Interviewer: The target is a bacterial BON domain-containing protein: MDKTNLIKRFFAVLFLVGWIAGSPGCAGTSTRESVGEYVDSSVLTSKVKAAIFNDPMLKVLQINVETFKDVVQLSGFVDSPEAAARAVEVARSVEGVRAVENKMSVK

The starting minibinder is: SMAARILRRIKRTLRRIIRHLKKINIELHKEAKKASGKERREIEKEIRIVTAIALTVFFMEEIVDFLLPQLN

Predicted complex (target, then binder):
Amino acid sequence: MDKTNLIKRFFAVLFLVGWIAGSPGCAGTSTRESVGEYVDSSVLTSKVKAAIFNDPMLKVLQINVETFKDVVQLSGFVDSPEAAARAVEVARSVEGVRAVENKMSVK
Amino acid sequence: SMAARILRRIKRTLRRIIRHLKKINIELHKEAKKASGKERREIEKEIRIVTAIALTVFFMEEIVDFLLPQLN
Repeated sequence: MDKTNLIKRFFAVLFLVGWIAGSPGCAGTSTRESVGEYVDSSVLTSKVKAAIFNDPMLKVLQINVETFKDVVQLSGFVDSPEAAARAVEVARSVEGVRAVENKMSVK
Repeated sequence: SMAARILRRIKRTLRRIIRHLKKINIELHKEAKKASGKERREIEKEIRIVTAIALTVFFMEEIVDFLLPQLN
């Protein structure tokens, strides 16, 4: 009845399931292409967040970034309209972004 | 559930790491503005490294956000 062993087994199962789901070579189906689109969207989301992070004028933790295919949606509460405009410009500059939807509000 | 609570704690930790990296990133940008030539290029290299680490942390956060709804 060790809590540590239960937690380790739970994480091991989650890691294994995640690895298997991302790893299986059952390629050649539409499911494979759907997984590829998910990975590409997650990478694009992460790239946009990193670009905003790198800008010293922007507070990346206050900006929610979501992607759907090549379209990025920015939401959350920013300090000024200038910050919102700058975030949109930075997101638009990221490779792979086709359009940016600004859903941010000024505090 | 317990699993969802653990993932929320991990997400909170990841966001805390980003906050620390952001402070470092701001200081590096400040130092890069003061520097020139080779010194500036070296600081900009450090900025790229910090940003790459942040990218990795953001990707981990995306994985957590994917898993949370499935455990709830």

All structures and outcomes here are model predictions, untested by experiment.

In the first round, is Ile18Phe/Ile47Val favourable for binding?

Designer: No, it is predicted to be highly unfavourable. Originally, Ile18 on the binder's first helix rests against target Leu61, and Ile47 on the second grazes target Asn54. The variant has no reliable placement, so contacts cannot explain the loss. The start remains the working design.

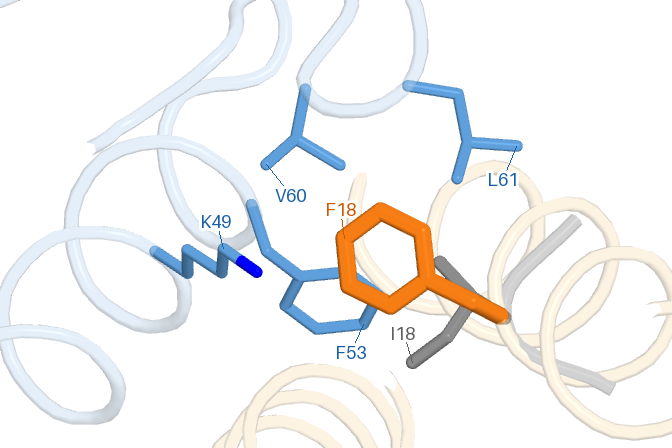
Ile18Phe near target Phe53 and Leu61, with the old side chain gray, the new one orange and target residues blue. Only one of the repeated predictions is pictured each time, with dashes for its possible hydrogen bonds; the text follows the consensus of the predictions, so the two can differ.

Interviewer: How's binding affected by Ala54Leu/Phe58Leu?

Designer: Very negatively, in the prediction, with no dependable pose. On the second helix, Ala54 meets target Phe53, while Phe58 spans target Ser46, Lys49, Ala50, Phe53 and Val60. Leucine may crowd the former site, underfill the latter, or both.

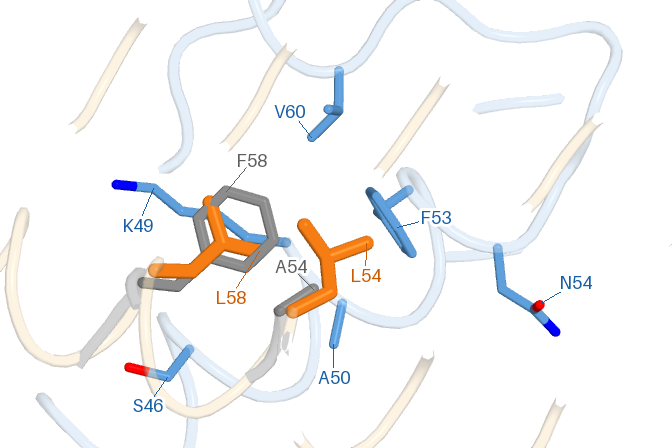
Ala54Leu/Phe58Leu near target Lys49, Ala50 and Phe53.

Interviewer: Does Arg19Lys/Glu62Pro compromise binding relative to the working design?

Designer: Yes, the predicted loss is severe and the pose uncertain. Binder Arg19 only brushes target Leu61, but Glu62 contacts target Thr45 and forms a salt bridge with Lys49. Proline removes that charge and may distort the second helix.

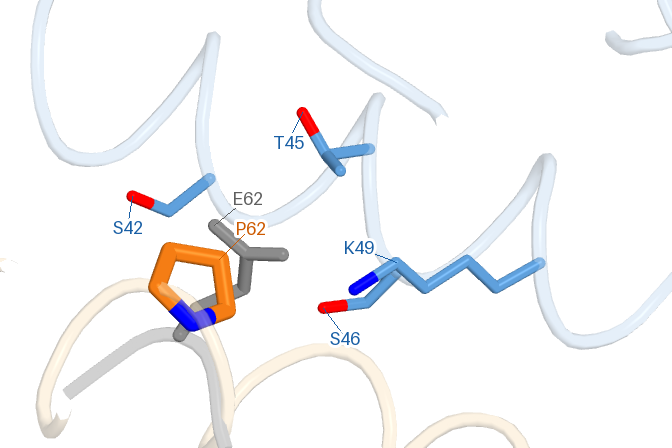
Glu62Pro near target Thr45 and Lys49.

Interviewer: Is binding worse or better with Asn25Gly/Val50Phe?

Designer: Far worse, as modelled, with no convincing placement. Both original residues touch target Phe53, and Asn25 hydrogen-bonds to the target's Asn54 backbone. Glycine could loosen the first helix, while phenylalanine could crowd the interface.

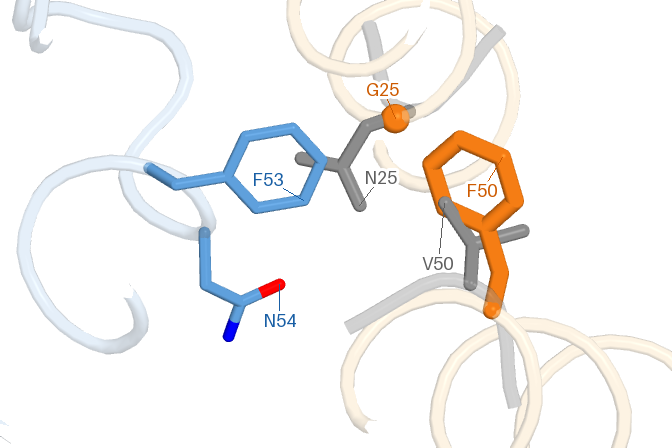
Asn25Gly/Val50Phe near target Phe53 and Asn54.

Interviewer: Were the binder to carry Thr51Val/Phe58Leu, how would it fare?

Designer: Worse than the working design, by prediction. On the second helix, Val51 keeps threonine's packing against target Phe53 and Asn54 without its hydrogen bond. Leu58 retains only target Lys49. The binder shifts, losing its Glu61 salt bridge, among other contacts. The missing aromatic ring may be responsible, though neither edit is isolated.

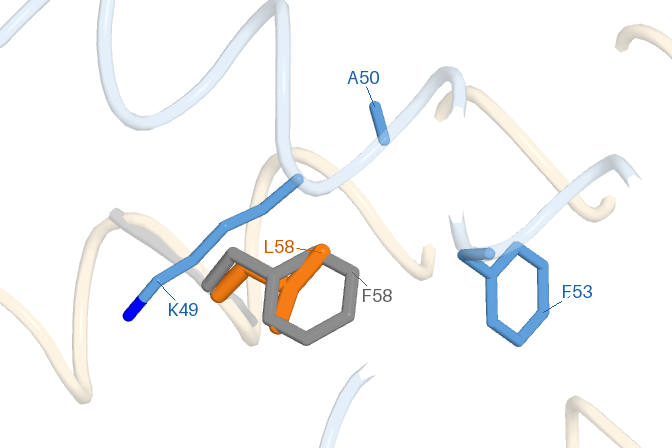
Phe58Leu near target Lys49, Ala50 and Phe53.

Interviewer: Is Ile10Met/Thr51Ile a favourable change?

Designer: No, it is computed to be unfavourable. Binder position 10 has no lasting target contact either way. Ile51 still touches target Asn54 but loses the hydrogen bond and the contact with Phe53. Isoleucine may be too bulky here.

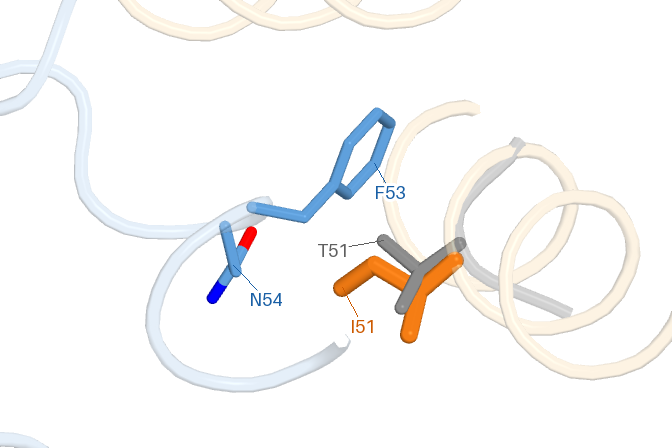
Thr51Ile near target Phe53 and Asn54.

Interviewer: How's binding affected by Phe59Met/Glu61Gln?

Designer: It isn't, really, in the prediction, so the working design stays. As the pose shifts, binder position 59 trades packing against target Ser42 and Val43 for a hydrogen bond from its backbone to target Ser46. Gln61 loses the salt bridge to target Lys49, suggesting that pairing is dispensable in this combination.

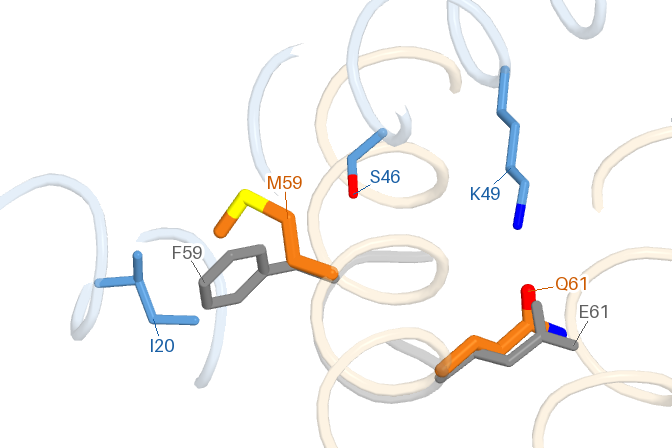
Phe59Met/Glu61Gln near target Ser46 and Lys49.

Interviewer: Does Lys22Tyr/Phe59Gln compromise binding?

Designer: Yes, it is expected to. From the first helix, Lys22 hydrogen-bonds to the target backbone at Phe53, Asp55 and Leu58. Tyrosine packs nearby but keeps only the Leu58 bond. Gln59 gives up target Ser42 and Val43, and the binder shifts. Either loss could matter.

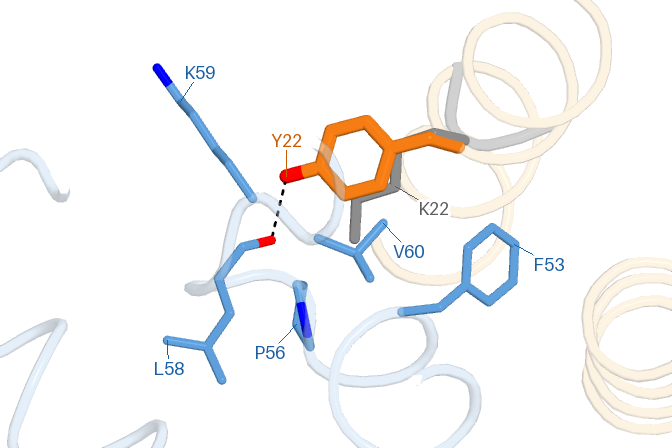
Lys22Tyr near target Phe53, Leu58 and Lys59.

Interviewer: Is binding worse or better with Leu21Pro/Phe66Glu?

Designer: Much worse, as computed, with no trustworthy pose. Binder Leu21 normally meets target Phe53, and binder Phe66 meets target Tyr38. Proline may disrupt the first helix, while glutamate is a poor substitute for aromatic packing.

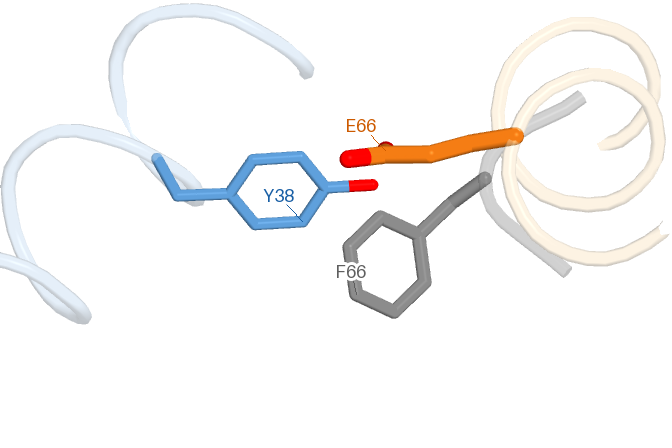
Phe66Glu near target Tyr38.

Interviewer: Were the binder to carry Lys45Arg/Phe58Leu, how would it fare?

Designer: Worse, the prediction says. Binder position 45 makes no steady contact before or after. Leu58 now holds only target Val60, and the shifted binder loses hydrogen bonds to the target backbone at Asn54 and Leu61. Suspicion again falls on removing the ring, although that edit never comes alone.

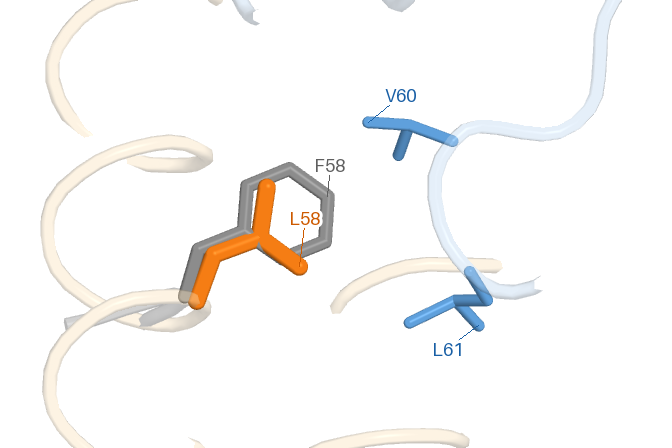
Phe58Leu near target Val60 and Leu61.

Interviewer: Is Lys22Met/Glu62Asp favourable?

Designer: No, it is modelled as strongly unfavourable. Asp62 preserves the salt bridge to target Lys49 and adds a hydrogen bond to Ser46. Met22 lies against target Phe53 and Val60 but cannot donate lysine's hydrogen bonds to the target backbone, which seems the likelier cause.

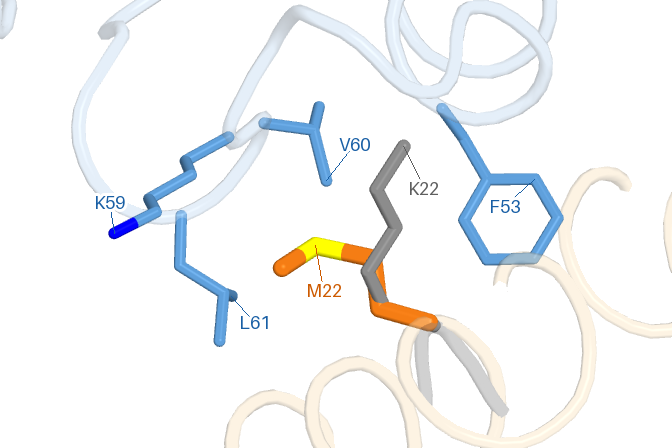
Lys22Met near target Phe53 and Val60.

Interviewer: How's binding affected by Ile49Arg/Thr51Val?

Designer: Positively, by prediction, and this becomes the working design. Binder position 49 has no steady target contact either way. Val51 keeps packing against target Phe53 and Asn54, the pose shifts, and binder Asn25 gains a hydrogen bond to Asn54. Valine has threonine's shape without its hydroxyl, which may suit the neighbouring ring, but arginine could contribute too.

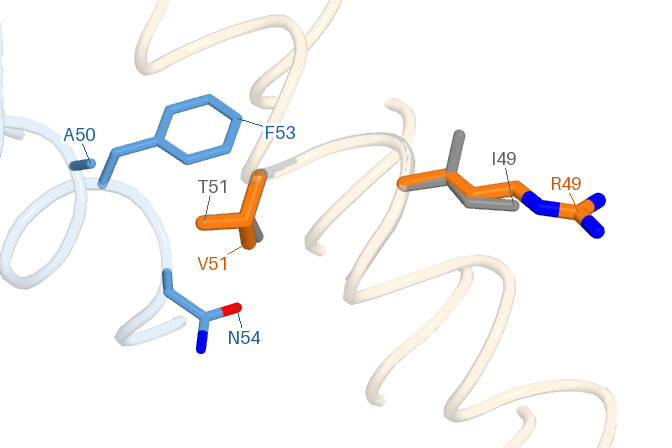
Ile49Arg/Thr51Val with target Ala50, Phe53 and Asn54.

Interviewer: Does Ala52Arg/Val57Ile compromise binding relative to that working design?

Designer: No, it's a predicted improvement, and both edits are carried forward. Binder Val57 touches target Phe11 beforehand, yet neither new second-helix residue contacts the target consistently. The contacts don't explain this gain.

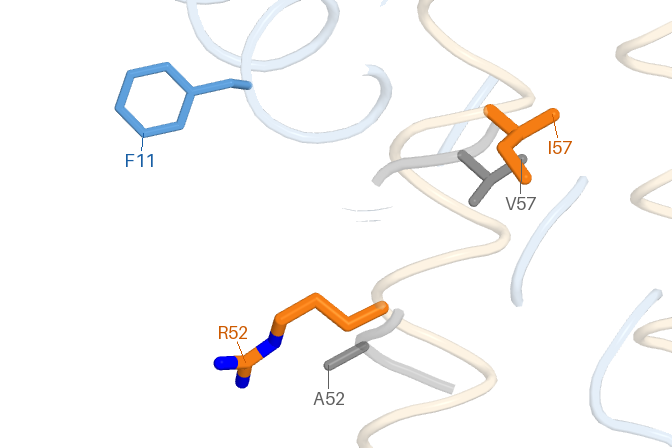
Ala52Arg/Val57Ile with target Phe11.

Interviewer: Is binding worse or better with Ile18Trp/Val51Gln?

Designer: Far worse in the prediction, with no reliable pose. In the working design, Ile18 nestles against target Phe53 and Leu61, and Val51 against target Phe53 and Asn54. Tryptophan may be too large, or glutamine too long and polar.

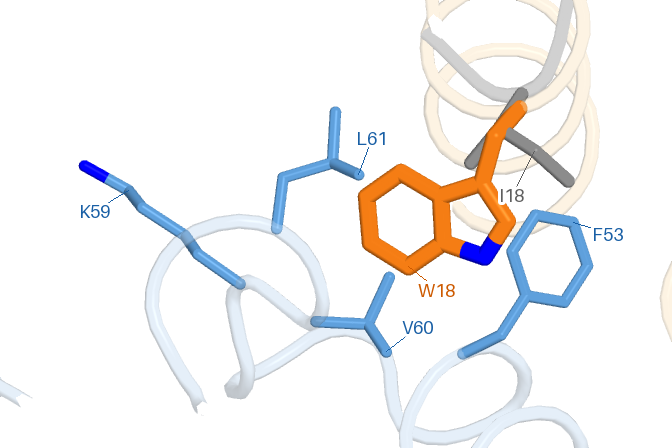
Ile18Trp near target Phe53 and Leu61.

Interviewer: Were the binder to carry Arg15Pro/Val51Ala, how would it fare?

Designer: It is expected to fare worse. Binder position 15 skims target Leu61 either way, though proline may strain the first helix. Ala51 seems too short to reach target Phe53, and binder His29 loses a hydrogen bond to target Asn54.

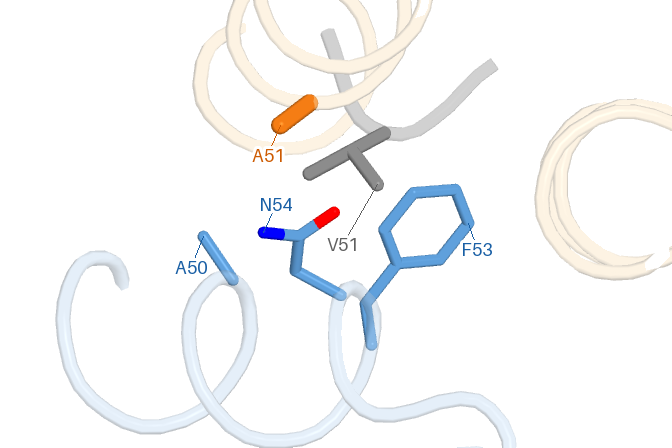
Val51Ala near target Ala50, Phe53 and Asn54.

Interviewer: Is Val51Leu/Phe59Tyr a favourable change?

Designer: No, it is predicted to be very unfavourable. Leu51 additionally reaches target Ala50, while Tyr59 packs against target Val43 and Ser46 but loses Ser42 and its backbone hydrogen bond to Ser46. Binder Ile18 and Phe58 lose target Leu61 and Val60, respectively. The added bulk may disturb packing elsewhere.

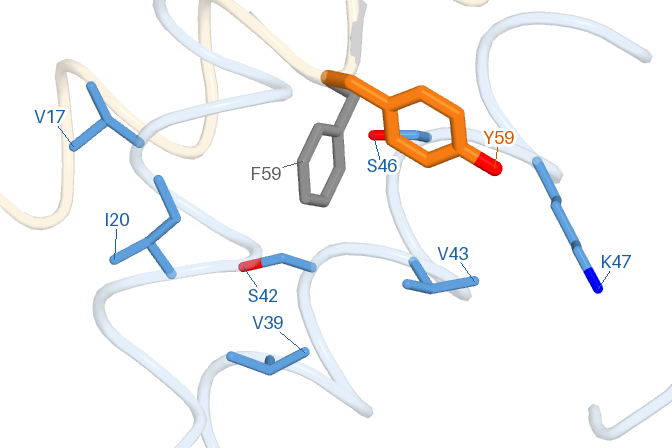
Phe59Tyr near target Ser42, Val43 and Ser46.

Interviewer: Which design is best overall?

Designer: The one carrying Ile49Arg/Thr51Val/Ala52Arg/Val57Ile, predicted to bind far better than the start, with a confidently modelled interface: SMAARILRRIKRTLRRIIRHLKKINIELHKEAKKASGKERREIEKEIRRVVRIALTIFFMEEIVDFLLPQLN

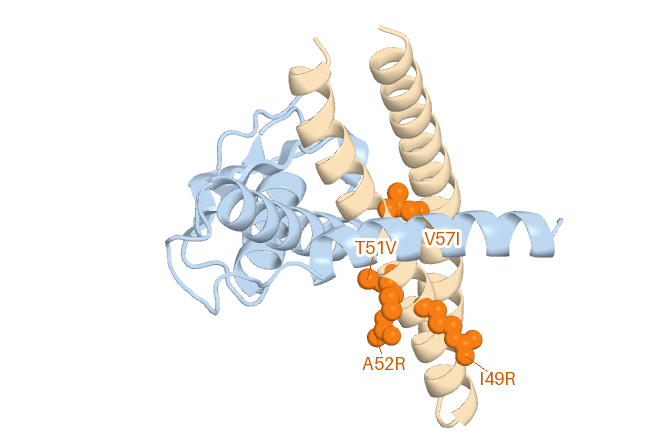
The final complex, with the target pale blue, the binder pale orange and side chains differing from the start as orange spheres.

Interviewer: What does this target want from a binder?

Designer: The predictions favour surrounding target Phe53 with small or medium nonpolar side chains: binder Ile18, Leu21, Val50, Val51 and Ala54. Beside them, they favour a broad aromatic at binder position 58, lysine at 22 to bond with the target backbone, and polar Asn25 and His29 facing target Asn54.

Along the second helix, Leu55 and Phe59 cover the target's helix, Glu62 pairs with target Lys49, and Phe66 meets target Tyr38. The charge on binder Glu61 appears more negotiable.

The predictions argue against helical prolines, large aromatics at binder positions 18 and 50, replacing Lys22 or Phe58, and straying from valine's size at 51. Because the edits come in pairs, each single-position preference remains an inference.